# Side-chain swaps in a minibinder against UPF0250 protein RED65_08084

The target was UPF0250 protein RED65_08084 from Bermanella.

Target sequence: MAKKADPAKIEFPCPDYPVKILGEGGDDYQQIVTEIVEIHAPGFDAERIKINHSSKGRFTSLTLFITAQSPEQLKQLHEDLMKHERIKMVL

Starting minibinder sequence: QKLSLSERKREVEDEFSDFFELFIGDVIETFKSNFFSEFMLEMIRRQMREFFRFFYEMLEALQ

Folding the sequences together gives this model.
Amino acid sequence: MAKKADPAKIEFPCPDYPVKILGEGGDDYQQIVTEIVEIHAPGFDAERIKINHSSKGRFTSLTLFITAQSPEQLKQLHEDLMKHERIKMVL
Amino acid sequence: QKLSLSERKREVEDEFSDFFELFIGDVIETFKSNFFSEFMLEMIRRQMREFFRFFYEMLEALQ
Repeated sequence: MAKKADPAKIEFPCPDYPVKILGEGGDDYQQIVTEIVEIHAPGFDAERIKINHSSKGRFTSLTLFITAQSPEQLKQLHEDLMKHERIKMVL
Repeated sequence: QKLSLSERKREVEDEFSDFFELFIGDVIETFKSNFFSEFMLEMIRRQMREFFRFFYEMLEALQ
């Protein structure tokens, strides 16, 4: 029953939810992203941020792990992140 | 100091290739995530639309 793959509903609060943020890199990119995420998910584990740089160095993808409290929180976080001109993709 | 057409084309190709490398990797990881859900499907649909918009803007730079 529960072990058959329904399209999963995430139960909230959802710990270790991975948010992926791809944008134009630079020395300040991580600070830009973490400031926005802290507003929506205060206390996320900043030591657990994963960083991937593109081969030519123009783009950076960050993975932040948050405790997602609700679908509304995730939607607001995505919207605020996408407002910033440096950020091109949020998953 | 104008770039030639072929130099502009090369820059667009390099930028697209550079972005696509990260973009598709992140999308694939999201598809395979233990957190895959209706929320993530909605976000993937939005991000695919944004990817095509960004790619189209790169192509327009070739003029």

All structures were predicted, and every outcome was calculated from those models rather than measured.

## Helix 1 and the target's S54–R58 loop

In round 1, the binder swap E21K ranked about level with the starting design, which remained the baseline. E21 had hydrogen-bonded to target S55, including its backbone, whereas lysine found no stable partner. Binder D18 gained a hydrogen bond to S55, which may have offset the loss.

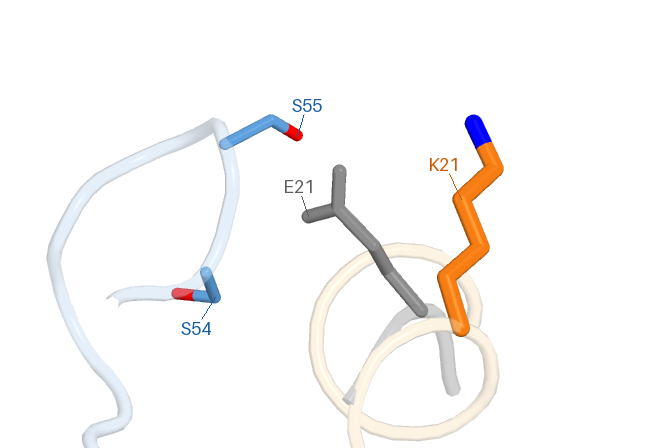
E21K beside target S54 and S55, with the old side chain in gray, the new one in orange and target residues in blue. Only one of the repeated predictions is pictured each time, with dashes for its possible hydrogen bonds; the discussion ignores those that don't recur across predictions.

Round 2 paired E21D with E38D and left the ranking essentially unchanged, so neither was kept. The shorter D21 also let go of target S55, and binder D18 again added a hydrogen bond to it. On helix 2, E38 had made no lasting contact, and D38 only grazed target P7.

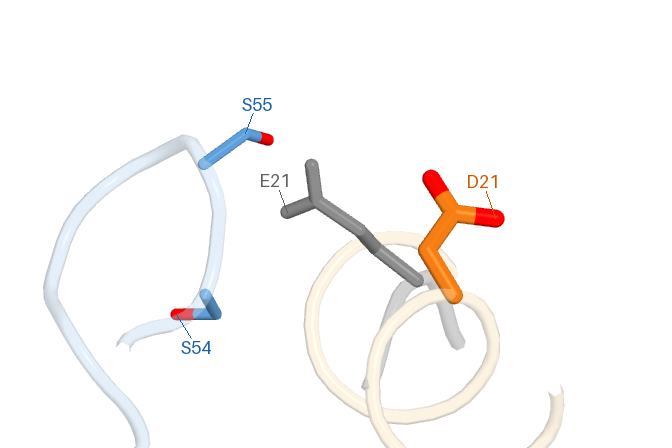
E21D beside target S54 and S55.

D18Y, in round 3, ranked lower than the baseline. The aspartate had hydrogen-bonded to target S54 and to the backbone of S55, K56 and R58, while tyrosine merely rested against S54 and S55. A carboxylate can accept hydrogen bonds from several backbone amides in a loop, a role that the bulky, neutral ring probably could not fill.

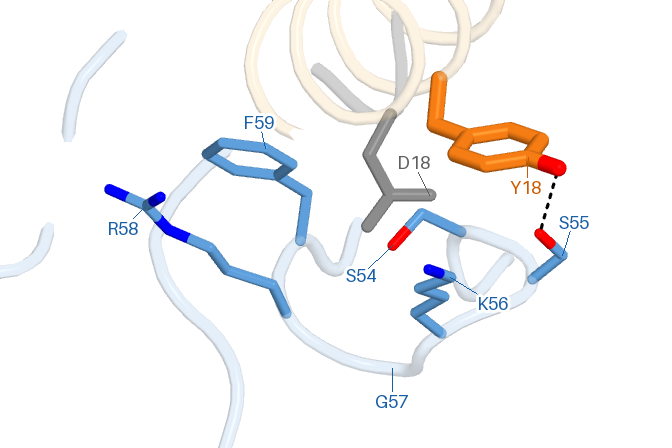
D18Y with target residues S54 through F59.

## Along helix 2

Round 4 tested F39Y, which was neither favored nor disfavored by the calculation. Phenylalanine had nestled against L74, K75 and H78 on a target helix, whereas the more polar tyrosine only brushed K75 and H78. A new salt bridge between binder E29 and target K50 may have compensated.

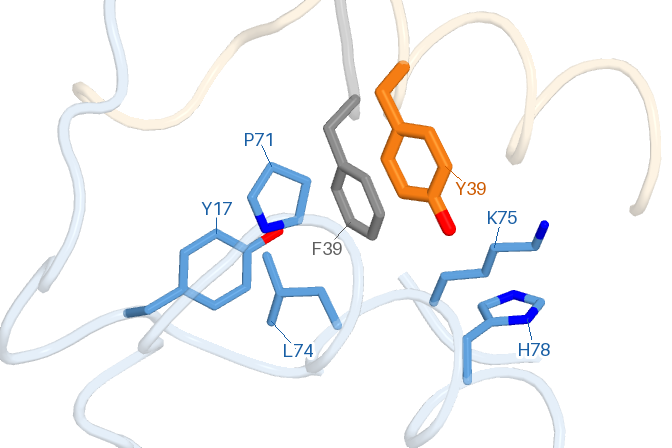
F39Y near target L74, K75 and H78.

With Q47T in round 5, the ranking again held steady. Glutamine had lain against target M89 and V90 and hydrogen-bonded to the V90 backbone. The shorter threonine retained only the M89 contact, suggesting that this hydrogen bond was dispensable.

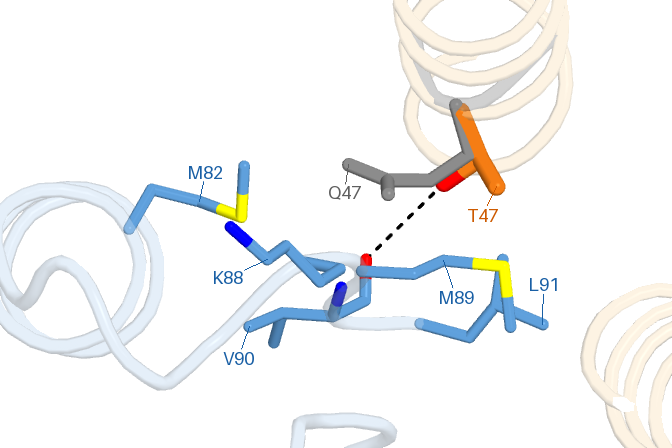
Q47T near target M89, V90 and L91.

E42R performed much like the baseline in round 6. Neither side chain engaged the target consistently, which likely explains why reversing the charge mattered so little. None of these helix 2 swaps was carried forward.

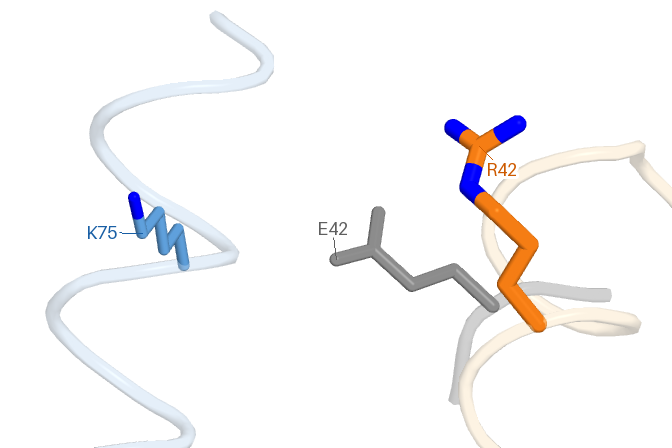
E42R with target K75.

## The target's strands and adjoining loop

In round 7, F23L on helix 1 ranked on a par with the baseline and was not retained. Leucine touched target L22 and M89 just as phenylalanine had, so a smaller hydrophobic side chain appeared sufficient for this nonpolar patch.

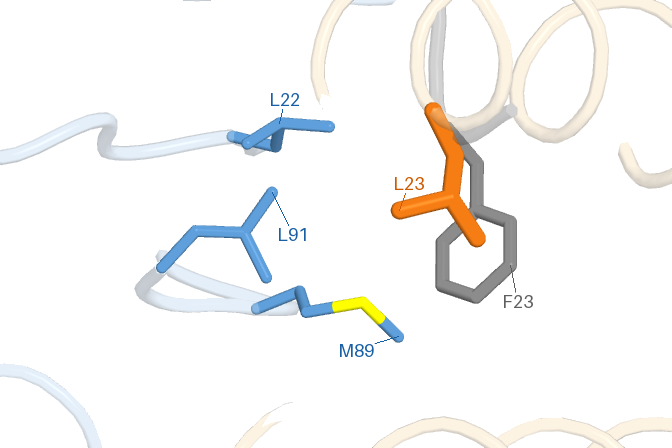
F23L with target L22, M89 and L91.

Round 8 combined D18E with F54E, and the pair outperformed the starting design in silico, becoming the new baseline. E18 preserved the hydrogen bond to target S54 and bonded to the backbone of K56, G57 and R58, trading S55 for G57. On helix 2, F54 had leaned on target K88, while E54 had no persistent partner. The longer carboxylate side chain may have fitted the loop better, but neither swap was tested alone.

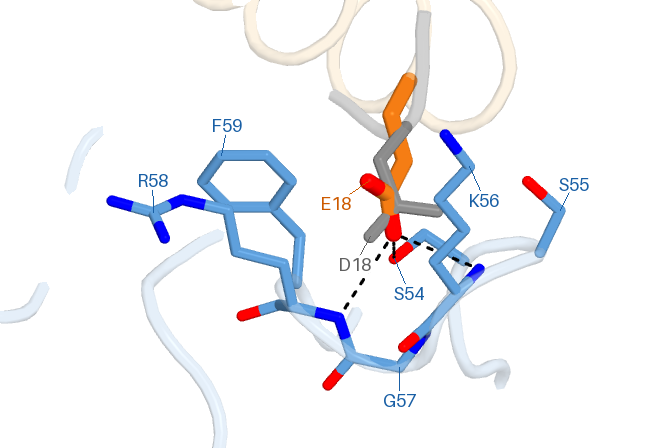
D18E with target residues S54 through F59.

F23R ranked far worse in round 9. In the baseline, F23 lay against target L22, M89 and L91; with arginine, the binder could not be placed reliably on the target. Since leucine had been tolerated, the likely cause was the cost of burying a charge among nonpolar residues.

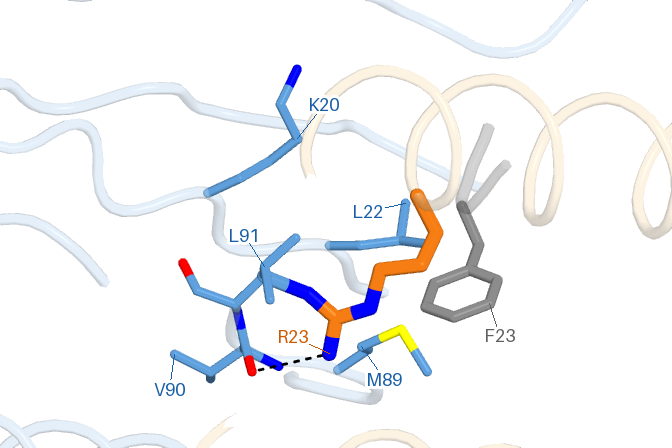
F23R with target K20, L22, M89, V90 and L91.

The calculation favored F19L in round 10, and this helix 1 swap joined the baseline. Leucine met the same target residues as phenylalanine: L22, F59, K88 and M89. Nearby, binder E21 regained its hydrogen bonds to target S55, and binder L22 recovered contact with target L22. The smaller side chain may have let the helix settle more comfortably while still covering the hydrophobic surface.

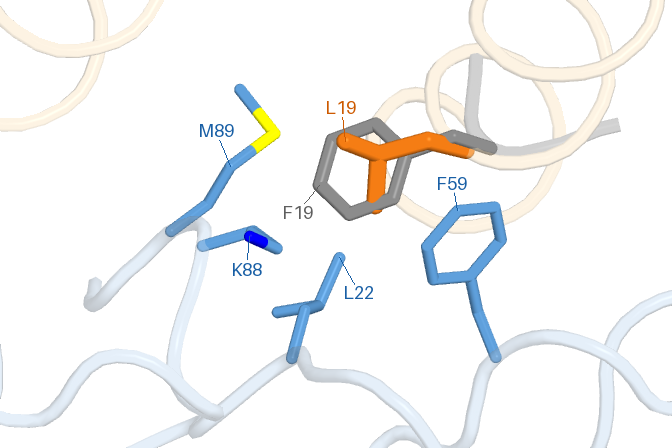
F19L with target L22, F59, K88 and M89.

Round 11 introduced L22V and E29R together on helix 1, and the variant underperformed by a wide margin in silico. Binder L22 had contacted target L22, N52, S54, F59, T60 and S61, while E29 had formed salt bridges with target K20 and K50. Neither replacement held on to the target, the binder shifted, and E18 lost its hydrogen bond to target S54. Valine may have been too short, and arginine may have been repelled by the lysines, but their effects could not be separated.

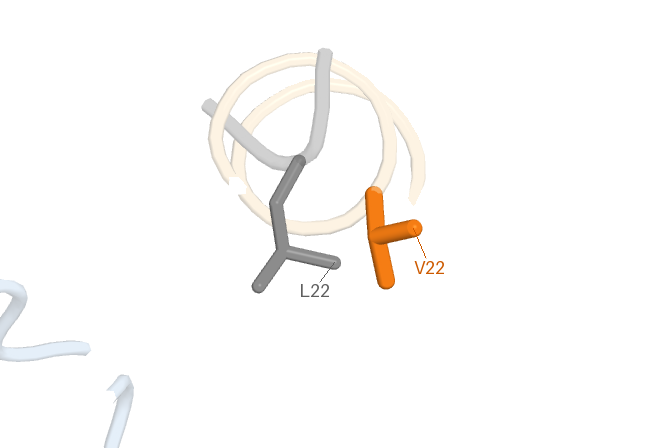
L22V, with the old binder laid onto the new pose and no target residue close enough to be drawn.

## The binder's connecting loop and helix 2

In round 12, F35Y in the loop and M40V on helix 2 ranked far lower than the baseline. F35 had covered target C14, D16, Y17 and P18; tyrosine kept Y17 and P18 and reached I10, but left C14 and D16. M40 had rested on target Y17, which valine scarcely reached. The added hydroxyl, the shortened side chain at position 40, or both could have loosened the packing.

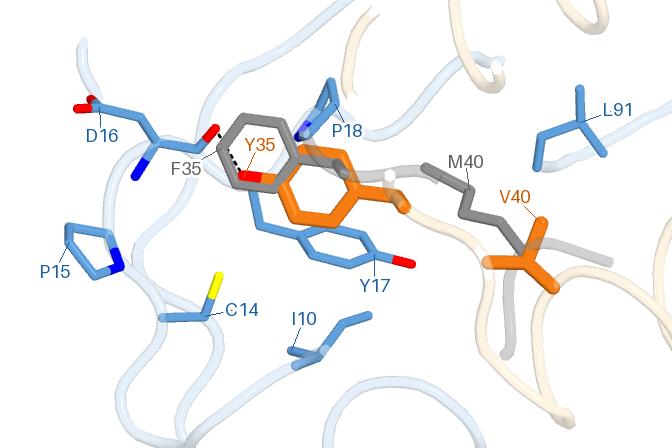
F35Y and M40V near target I10, C14, D16, Y17 and P18.

F51Q, on helix 2, was strongly disfavored by the calculation in round 13. Both side chains contacted target M89, and glutamine even added a hydrogen bond to the backbone of target K88. A polar amide was probably a poor substitute for an aromatic ring against methionine, despite that bond.

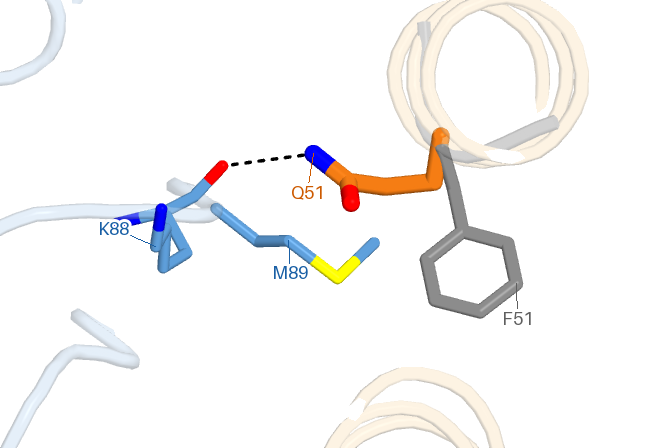
F51Q beside target K88 and M89.

Round 14 tested the loop swap F35L, which ranked higher and was carried forward. Of the target residues that phenylalanine had covered, leucine retained only C14. Elsewhere, binder E15 gained a salt bridge with target R58, and binder M40 and Q47 reached target P18 and L91, respectively, although binder L22 and F23 lost touch with target L22. A smaller loop residue may have allowed the helices to seat better, since the local contacts alone did not explain the gain.

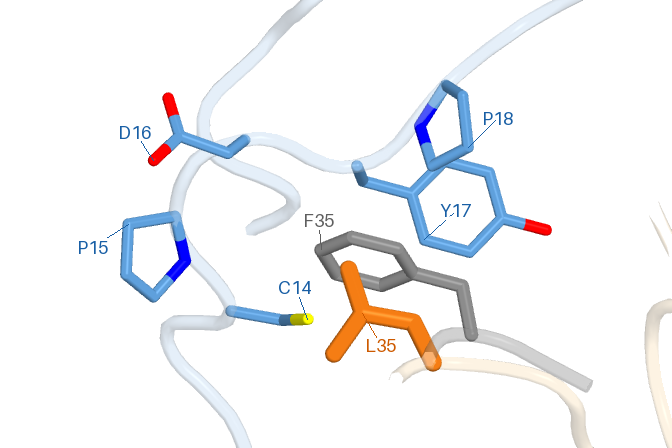
F35L with target residues C14 through P18.

M43L ranked worse than this new baseline in round 15. Methionine, on helix 2, had contacted target H78 and L91, and leucine kept both while adding V90. Meanwhile, binder L35 moved from target C14 to P18, and binder Q47 lost target L91. The contacts gave no clear cause, though branched leucine may have fitted less easily than flexible methionine.

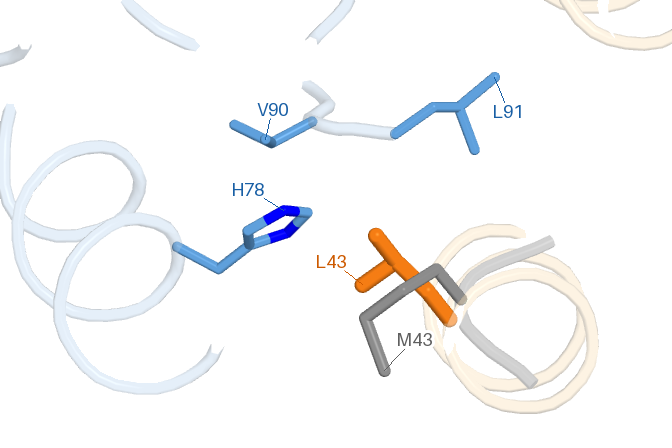
M43L with target H78, V90 and L91.

Round 16 joined F39M to F51Q, and the pair ranked far lower. F39 had sat against target L74 and H78, and F51 against target M89, but the variant gave no dependable binding geometry from which to read new contacts. F51Q had already caused a large drop alone, so the effect of F39M remained unknown.

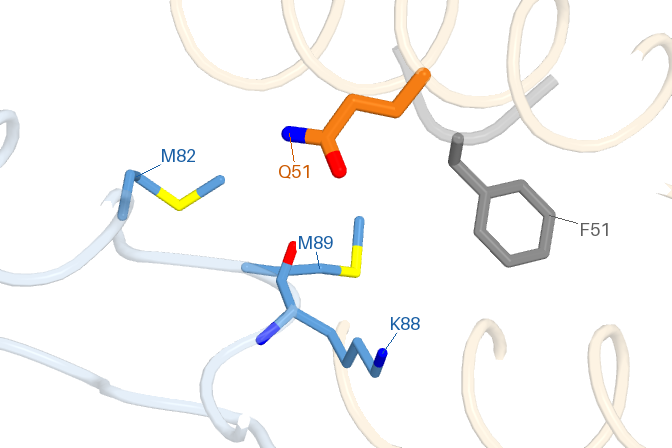
F51Q with target M82, K88 and M89, shown with the variant laid onto the earlier design's pose.

In round 17, F51Q was applied by itself to the baseline containing L35, and it again underperformed heavily in silico. Glutamine once more touched target M89 and bonded to the K88 backbone, while binder Q47 lost its hydrogen bond to the backbone of target V90. The same outcome in two backgrounds supported a preference for nonpolar packing at position 51.

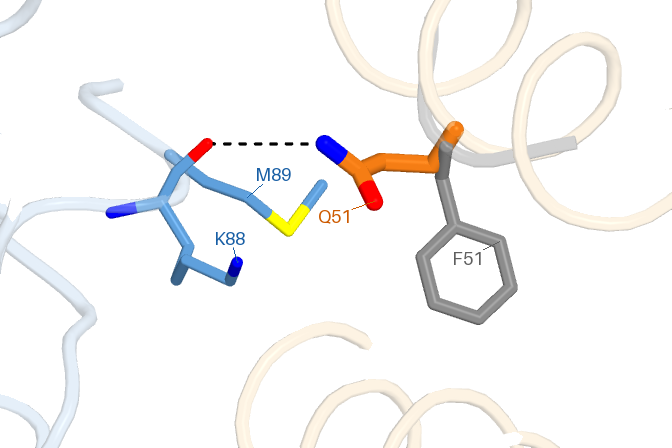
F51Q next to target K88 and M89.

## The interface as a whole

The best design came from round 14 and carried D18E, F19L, F35L and F54E. It ranked far better than the starting design, and its interface was predicted with confidence.

Final minibinder sequence: QKLSLSERKREVEDEFSELFELFIGDVIETFKSNLFSEFMLEMIRRQMREFFREFYEMLEALQ

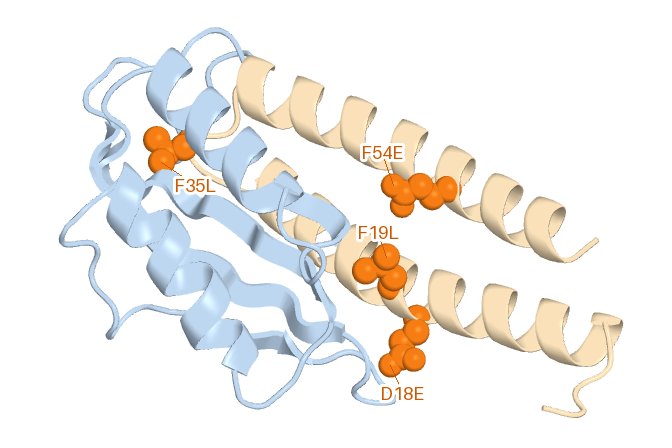
The final complex, with the target in pale blue, the binder in pale orange and the side chains that differ from the start as orange spheres.

On helix 1, the predictions favored a carboxylate at binder position 18 to hold the target's S54–R58 loop, with glutamate ranking higher when introduced alongside F54E. Against the target's strands they favored hydrophobic side chains: leucine at binder position 19, and phenylalanine or leucine at 23. The best design also retained binder L22 against those strands and an acidic E29 facing target K20 and K50, although these two positions were changed only as a pair.

In the binder's loop and helix 2, the predictions favored leucine at 35 near target C14, methionine at 43 against target H78 and L91, and phenylalanine at 51 against target M89. Binder positions 21, 38, 42 and 47 tolerated the swaps tried, and 39 accepted tyrosine.

The calculation disfavored tyrosine at 18, leucine at 43, and the pairs L22V with E29R and F35Y with M40V. Among single swaps, its clearest warning was against placing arginine at 23 or glutamine at 51 on the nonpolar surface around target M89, even where a new hydrogen bond could form.